Changing a minibinder against a Novosphingobium DUF6950 protein

The surface covered by this binder lay on a DUF6950 domain-containing protein from Novosphingobium. It took in one side of a helix near the start of the chain, a short strand and the neighbouring loops. The helix and strand offered several hydrophobic side chains, while the loops were rich in arginine.

The target sequence was: MTLGDYLLTLNAKRREPGVHDCVTLPADWTVALGLPDPMAAWRGTYDTEEGALEIIEQAGSLESLFAAGYASIGIEERYDEPREGDVAVLRVGEQEAGSIYTGRRWVFVGERGIGFSSVDQDCIVTVWAVGDHG

The starting minibinder, 94 residues long, was: MKEITFDFLRQAFIYFEVDGDEEKFEEAMYVLIRLALKNGFTEEELLELLKELGVFDGYEEFKEFLEKEEKVDYDKEEYEKMLDKAYNDFLKNQ

Co-folded model of the target and the binder:
């Protein structure tokens, strides 16, 4: 499945914790590429905002949650420029968000559906080389 | 008559975002914005959508784009064909 095909499947979805959120968005993309689920340990364990925050807090941060997840399936971090299909944790103000790189901008789960944003390079916390597998 | 909805505009934007053709993206945005305005969107409603899609940060940038776009030379027939295709694909994906 191409990234474009995946993103089009999300057009009708709205934010729903545990189903369509900043954790599941990149994880479902990873699975769409035929890779193991990086979030298998947490999938189905939460369905509220409070539940999502609890698993993030237990991991220490969203970045720590993603790091554990992608390490469990053998996906390495990327330290050079992000590539199309890569997954990242981004800093948004004092919060973190999971995202996918389109080759141009970063995908986010917004209130009316997915949206896109450019971010400053100093807002990119960690990138995983998921795009090498697309 | 085409029904121009928020979901159609988002789908059209996704097509152009992931296609990677930056030159055609700006021209397609002009066509999509004009079509939406002709089909019942207000400038305020459209700006709200475009901010969610990360296209514009605010009203002043949006108004500047509208004024600049009136001066841009583009292949109208090519973009109308692209829009017709995108709309037909949207109907299939409903």
């Amino acid at each position: 499945m191409t990234l474009g095909d995946y993103l089009l499947t999300l057009n009708a979805k709205r934010r729903e914790p545990g189903v369509h959120d900043c954790v599941t968005l990149p994880a479902d993309w990873t699975v769409a590429l035929g890779l193991p689920d990086p979030m298998a340990a947490w999938r189905g364990t939460y369905d509220t905002e409070e539940g999502a925050l609890e698993i993030i807090e237990q991991a220490g941060s969203l970045e720590s949650l993603f790091a554990a997840g992608y390490a469990s399936i053998g996906i390495e971090e990327r330290y050079d420029e992000p590539r199309e299909g890569d997954v990242a944790v981004l800093r948004v103000g004092e919060q973190e968000a999971g995202s996918i790189y389109t080759g141009r901008r970063w995908v986010f789960v917004g209130e009316r559906g997915i949206g896109f944003s450019s971010v400053d390079q100093d807002c990119i916390v960690t990138v995983w080389a998921v795009g090498d597998h697309g | 008559m085409k029904e121009i909805t928020f979901d159609f505009l988002r789908q059209a934007f996704i097509y152009f975002e992931v296609d990677g053709d930056e030159e055609k993206f700006e021209e397609a945005m002009y066509v999509l914005i004009r079509l939406a305005l002709k089909n019942g969107f207000t400038e305020e409603e459209l700006l709200e959508l475009l901010k969610e899609l990360g296209v514009f940060d605010g009203y002043e940038e949006f108004k500047e784009f509208l004024e600049k776009e009136e001066k841009v030379d583009y292949d109208k027939e090519e973009y109308e064909k692209m829009l017709d295709k995108a709309y037909n694909d949207f109907l299939k994906n409903q």

Nothing here was measured: the structures were predicted, and every judgement about binding was drawn from them. A script chose the changes, and each variant was built on and compared with the best design so far, which we will call the reference.

1. Predicted binding after F6Y and E48A remained comparable. F6, in the binder's first helix, had rested against target R112, which the tyrosine only grazed. E48, in the third helix, had formed a salt bridge with the same arginine, and alanine could not replace it. That bridge seemed dispensable in this setting, and the starting design stayed the reference.

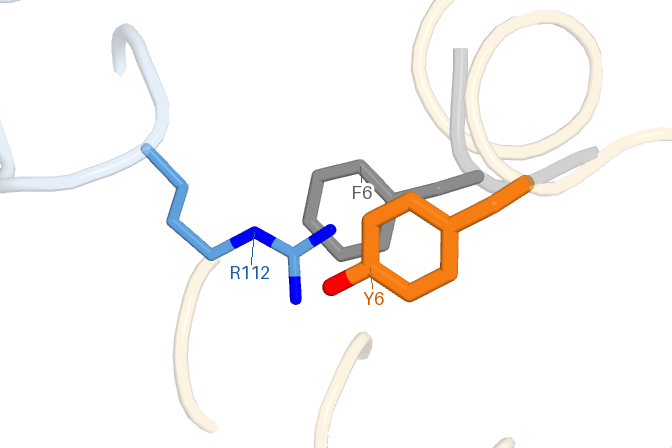
F6Y is shown beside target R112, with the old side chain in gray, the new one in orange and the target in blue. The close-ups each come from a single predicted structure, whose polar contacts are dashed; the text counts only contacts that most of the models share.

2. For D57P, the computed call was that binding was flat. Neither aspartate nor proline at this binder loop position kept any lasting contact with the target. Nearby, the backbone of binder G54 lost its hydrogen bond to target R105, apparently at little cost. The change was not kept.

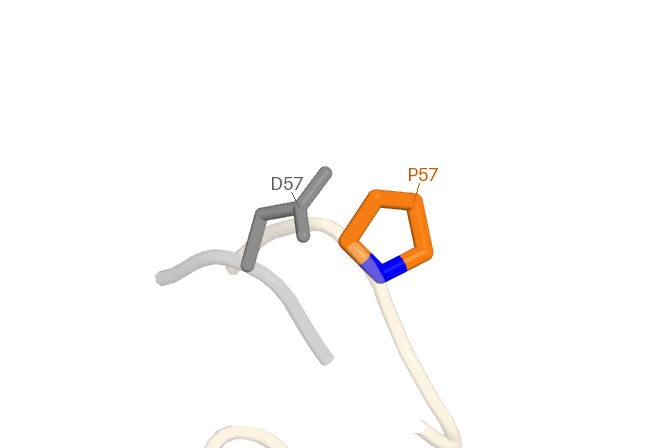
D57P is shown, with no target residue near enough to be drawn.

3. There was reason to expect that Q11M with I14R made binding weaker. In the first helix, Q11 had leaned on target L8, and I14 had nestled among target L7, L8, I114 and F116. The variant could not be placed reliably, so its contacts were unknown. Pushing a charged arginine into that hydrophobic patch was a plausible cause, although the methionine may have contributed.

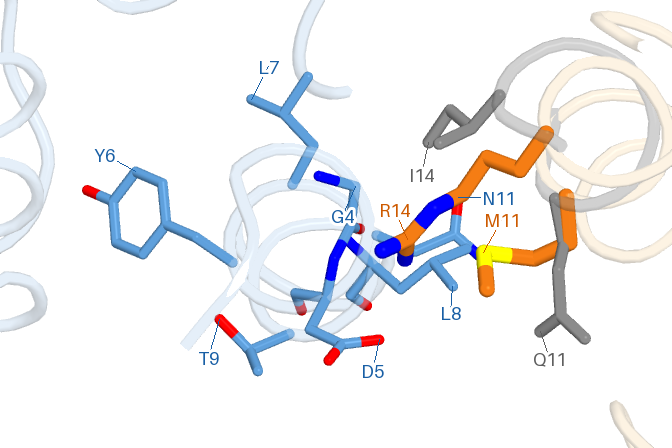
I14R and Q11M are laid onto the earlier design's pose, near target G4, L7, L8 and N11.

4. The variant with L53K and E61S behaved in the prediction as an improved binder. Both positions lay in binder loops. The backbone of L53 had hydrogen-bonded to target R105, whereas lysine bonded to the backbone of target I114 and paired its own backbone with target F116. Position 61 made no persistent contact in either form. Target R105 also gained a salt bridge with binder E22 and lost its bond to binder G54. Closer engagement of the target strand may have explained the gain, but neither change was tested alone. Both entered the reference.

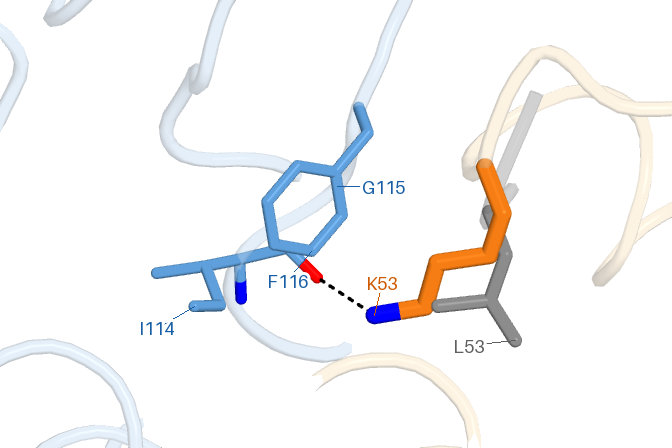
L53K is shown with target I114, G115 and F116.

5. Modelled binding after V18T deteriorated. V18, late in the first helix, had sat against target G4, and with threonine the model found no convincing placement. Threonine has nearly valine's shape but swaps a methyl for a hydroxyl, which may have suited that close contact less well in this particular sequence. The reference was unchanged.

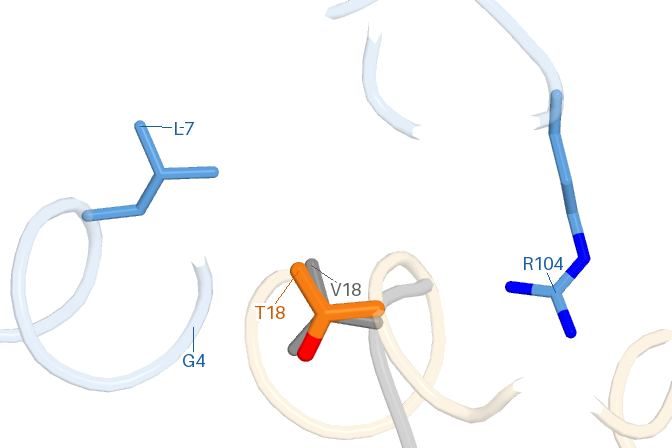
V18T is shown with target G4, L7 and R104.

6. For F13Y, V18S and K53P together, the call was that predicted binding was down. In the first helix, F13 had touched target F116 and V18 had touched target G4, while loop residue K53 had bonded to the target strand. No dependable arrangement emerged for the variant. Proline lacks both lysine's amine and a backbone amide hydrogen, and the other changes added polarity at nonpolar contacts, so any of them could have been responsible.

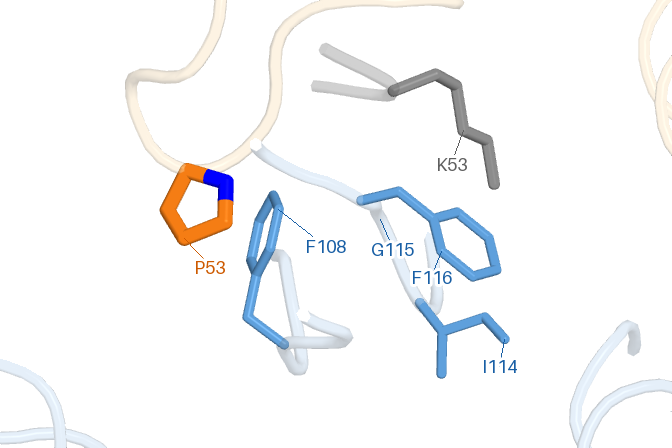
K53P is laid onto the earlier design's pose, beside target F108, I114, G115 and F116.

7. Q11H was expected to make binding weaker. Histidine lay against target L8 from the first helix, just as glutamine had, so the contacts did not explain the loss. Perhaps the rigid ring fitted less comfortably than a flexible amide. Glutamine stayed.

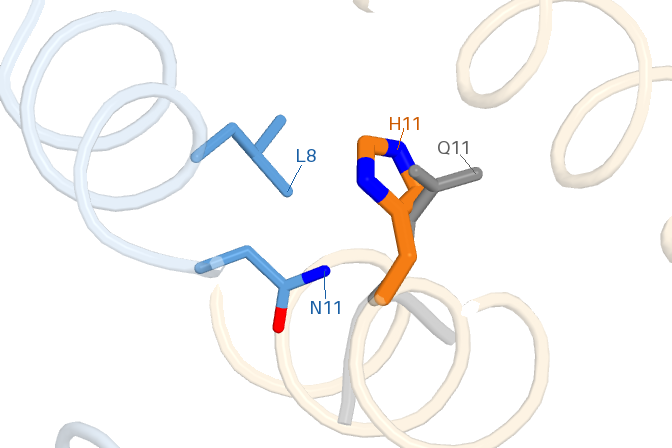
Q11H is shown with target L8 and N11.

8. The variant carrying V18T, L37I and A86I was modelled as a greatly improved binder. T18 kept valine's contact with target G4, while positions 37 and 86, in the second and fifth helices, had no sustained target contact before or after. Binder R10 gained packing against target G113 and I114, as did binder E17 against target R104. The salt bridges from binder E22 and E48 disappeared, along with the backbone pairing of binder K53 with target F116. Recall that V18T alone had hurt this same reference. One or both isoleucines therefore seemed to matter, perhaps by adjusting how the binder's helices fitted together. All three changes were carried forward.

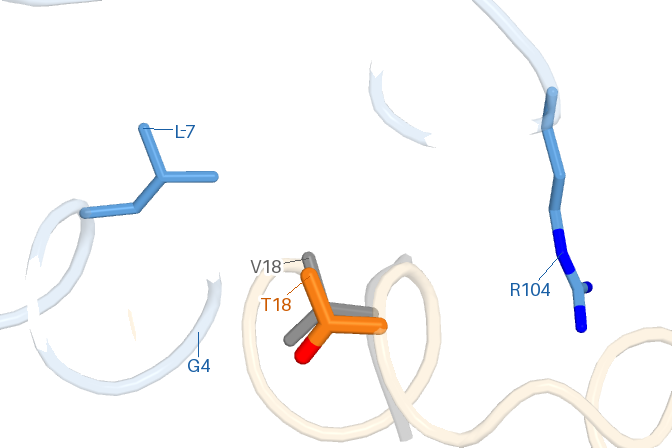
V18T is shown near target G4, L7 and R104.

9. Predicted binding after G20L deteriorated sharply. This binder loop glycine had only brushed target R104, and leucine made a backbone hydrogen bond to it. However, the binder moved. Despite new contacts, including a salt bridge from its E17 to target R104, its F6 left target R112 and its D7 lost target N11 and R14. Glycine may have allowed a loop shape that leucine could not easily adopt.

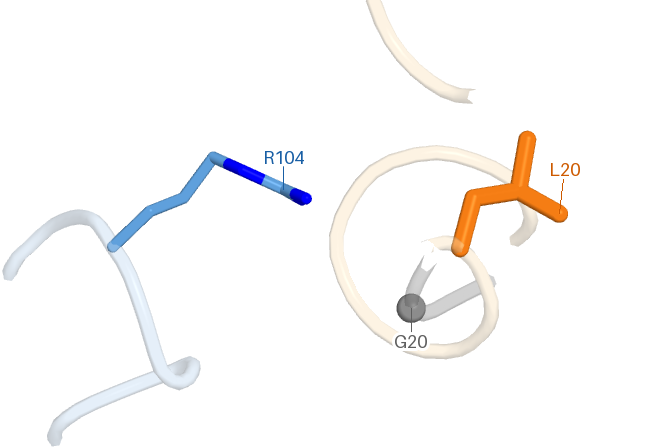
G20L is shown with target R104.

10. For D7Q, F25Q and F90M, the computed verdict was that binding was down. In the first helix, Q7 kept the backbone hydrogen bond to target N11 but lacked aspartate's salt bridge to target R14. In the second helix, F25 had lain against target R105, whereas glutamine touched and hydrogen-bonded to target R104. In the fifth, M90 gave up a faint contact with target N11. The binder also settled differently, bringing its R10 near the like charge of target R112. Poorer charge pairing was a reasonable explanation, though no single change could be blamed.

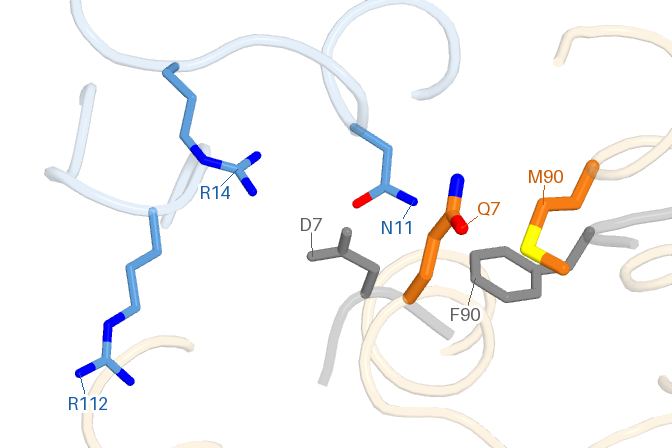
D7Q and F90M are shown with target N11, R14 and R112.

11. There was reason to expect that D7N by itself made binding much weaker. Asparagine is about the size of aspartate but neutral, which made this a clean comparison. The backbone hydrogen bond to target N11 survived, and the salt bridge to target R14 did not. As the binder repositioned, its R10 lost hydrogen bonds to target N11 and its F6 left target R112. The negative charge thus appeared to anchor this end of the first helix.

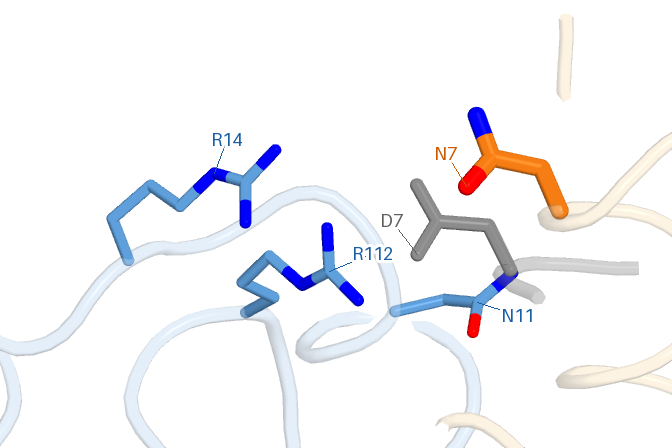
D7N is shown with target N11, R14 and R112.

12. The variant with D21E and L49I behaved computationally as a badly compromised binder. Loop residue D21 had made a backbone hydrogen bond to target R104, which glutamate scarcely reached. L49, in the third helix, had both packed and paired backbones with target F116, and isoleucine did neither. In the altered placement, binder K51 also lost its bonds to target F116 and S117. Isoleucine branches nearer the backbone and may have disturbed this pairing, although its effect was not separated from that of D21E.

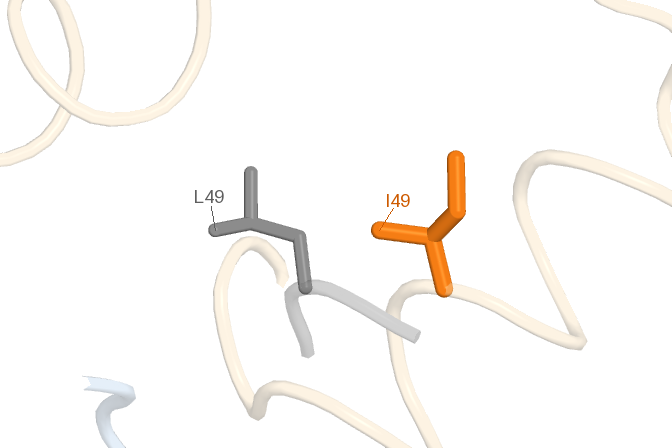
L49I is shown with the old binder laid onto the new pose and no target residue close enough to draw.

13. For D7Q with F16P, the call was that predicted binding was far down. D7 had held target N11 and R14, whereas F16 had only skimmed target R104. The variant had no trustworthy position on the target. Losing the charge was again a likely cost, and proline could also have distorted the first helix.

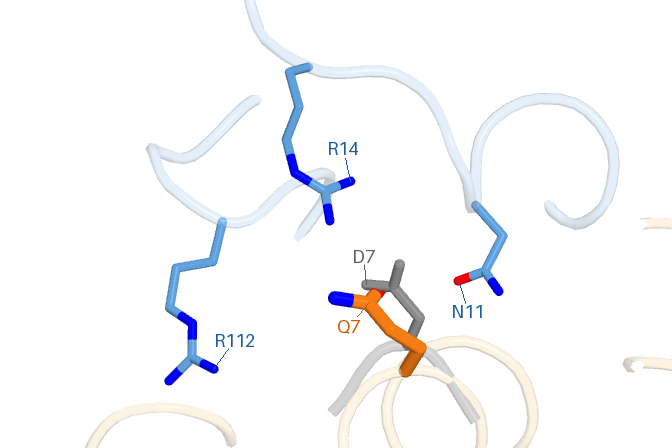
D7Q is laid onto the earlier design's pose, near target N11, R14 and R112.

14. Q11H, now tried on the newer reference, was expected to make binding weaker. Both side chains again met target L8, leaving no clear cause among the contacts. The repeat suggested that the preference for glutamine held across backgrounds.

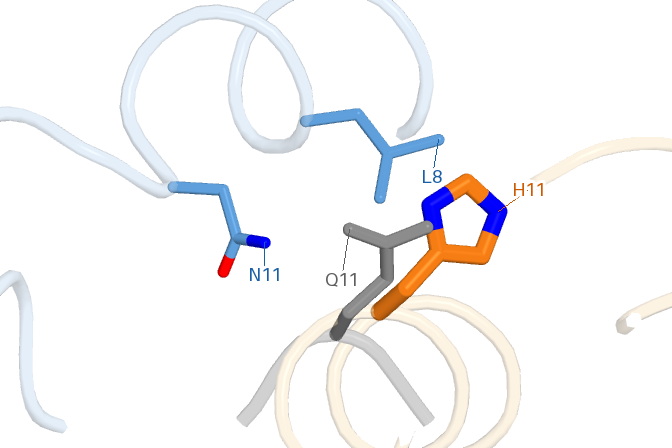
Q11H is shown beside target L8 and N11.

15. Variant Y15I behaved in the model as an improved binder. This first-helix position lay against target L8 both before and after, and binder L50 gained contacts with target R105 and F116. The smaller, purely aliphatic side chain may have fitted the leucine better and let the binder settle against the strand. Y15I joined the reference.

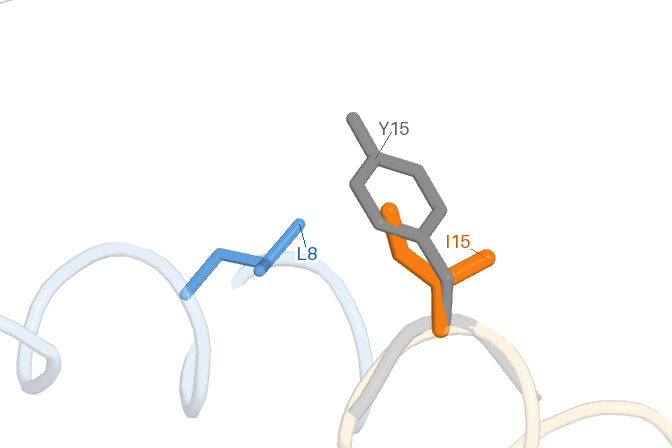
Y15I is shown with target L8.

16. Computed binding after Q11H and E48D deteriorated. Binder position 11 still met target L8, and the shorter acid at 48 still met target R112. Binder E17 gained a hydrogen bond to the backbone of target R105, while binder D21 lost its bond to target R104. Histidine's earlier results made it the likelier cause, leaving the effect of E48D unresolved.

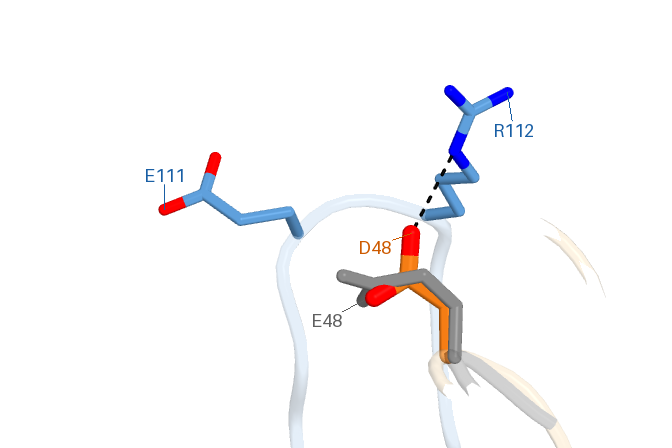
E48D is shown with target E111 and R112.

17. For D7N with F16I, the prediction was that binding was steeply down. N7 lost the bridge to target R14 and kept only a glancing contact with target N11, while binder position 16 remained at the fringe of target R104. The binder shifted, and its F6 and R10 lost contacts as they had with D7N alone. That resemblance pointed to the missing charge.

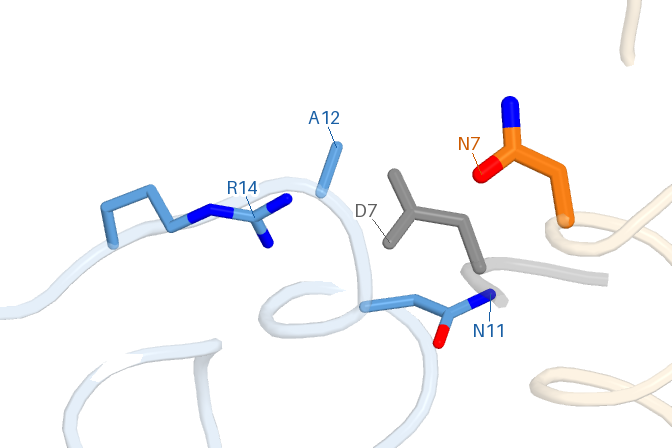
D7N is shown with target N11, A12 and R14.

18. There was reason to expect that F13W, E48K and L49K made binding much weaker. Tryptophan preserved the first helix's contact with target F116. In the third helix, K48 lost hold of target R112, and K49 traded packing and backbone pairing with target F116 for a marginal contact with that arginine. The binder moved, and its E45 lost a salt bridge to target R112. Lysines probably suited this positive surface poorly, though the bulkier tryptophan could not be cleared.

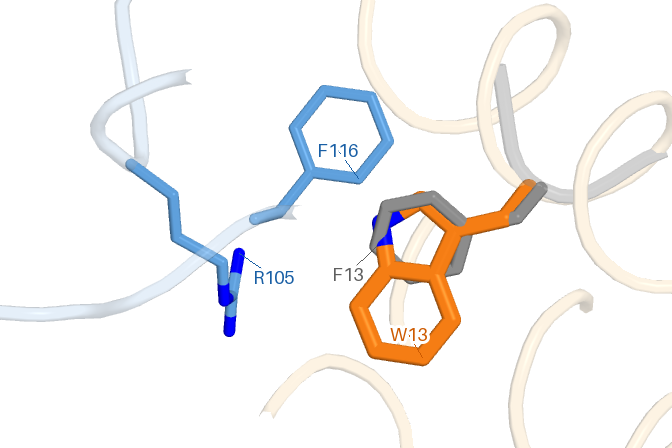
F13W is shown with target R105 and F116.

The best design overall was variant 15, which carried Y15I, V18T, L37I, L53K, E61S and A86I. It was predicted to bind far better than the starting design, and its interface was modelled with confidence.

Its sequence was: MKEITFDFLRQAFIIFETDGDEEKFEEAMYVLIRLAIKNGFTEEELLELLKEKGVFDGYESFKEFLEKEEKVDYDKEEYEKMLDKIYNDFLKNQ

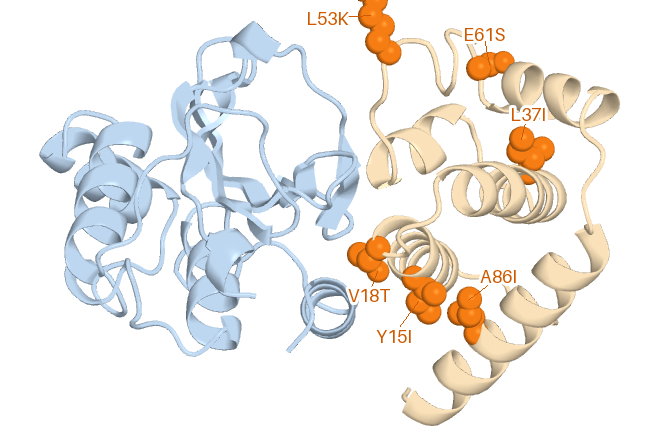
The whole final complex is shown with the target in pale blue, the binder in pale orange and the side chains that differ from the start as orange spheres.

So what did this target want? The predictions favored a first helix with a hydrophobic face: F13 against target F116, I14 among target L7, L8 and F116, and isoleucine in preference to tyrosine at 15, against target L8. Glutamine did better than histidine at 11, and threonine at 18 succeeded only alongside I37 and I86. Charged residues framed that face. The clearest preference was for aspartate at 7, opposite target R14. Binder R10 bonded to target N11 and the backbone of target R112, and binder E17 engaged target T102, R104 and R105, though neither binder position was varied.

The predictions also favored a second foothold, with binder L49 and L50 against target F116, the backbones of binder L49 and K51 bonded to the target strand, and binder E45 and E52 paired with target R112 and R105. They argued against neutralizing binder D7 or replacing binder G20 with leucine. Less certainly, because those changes came in combinations, they argued against positive charge at binder positions 14, 48 and 49, isoleucine at 49, and proline at 16 or 53.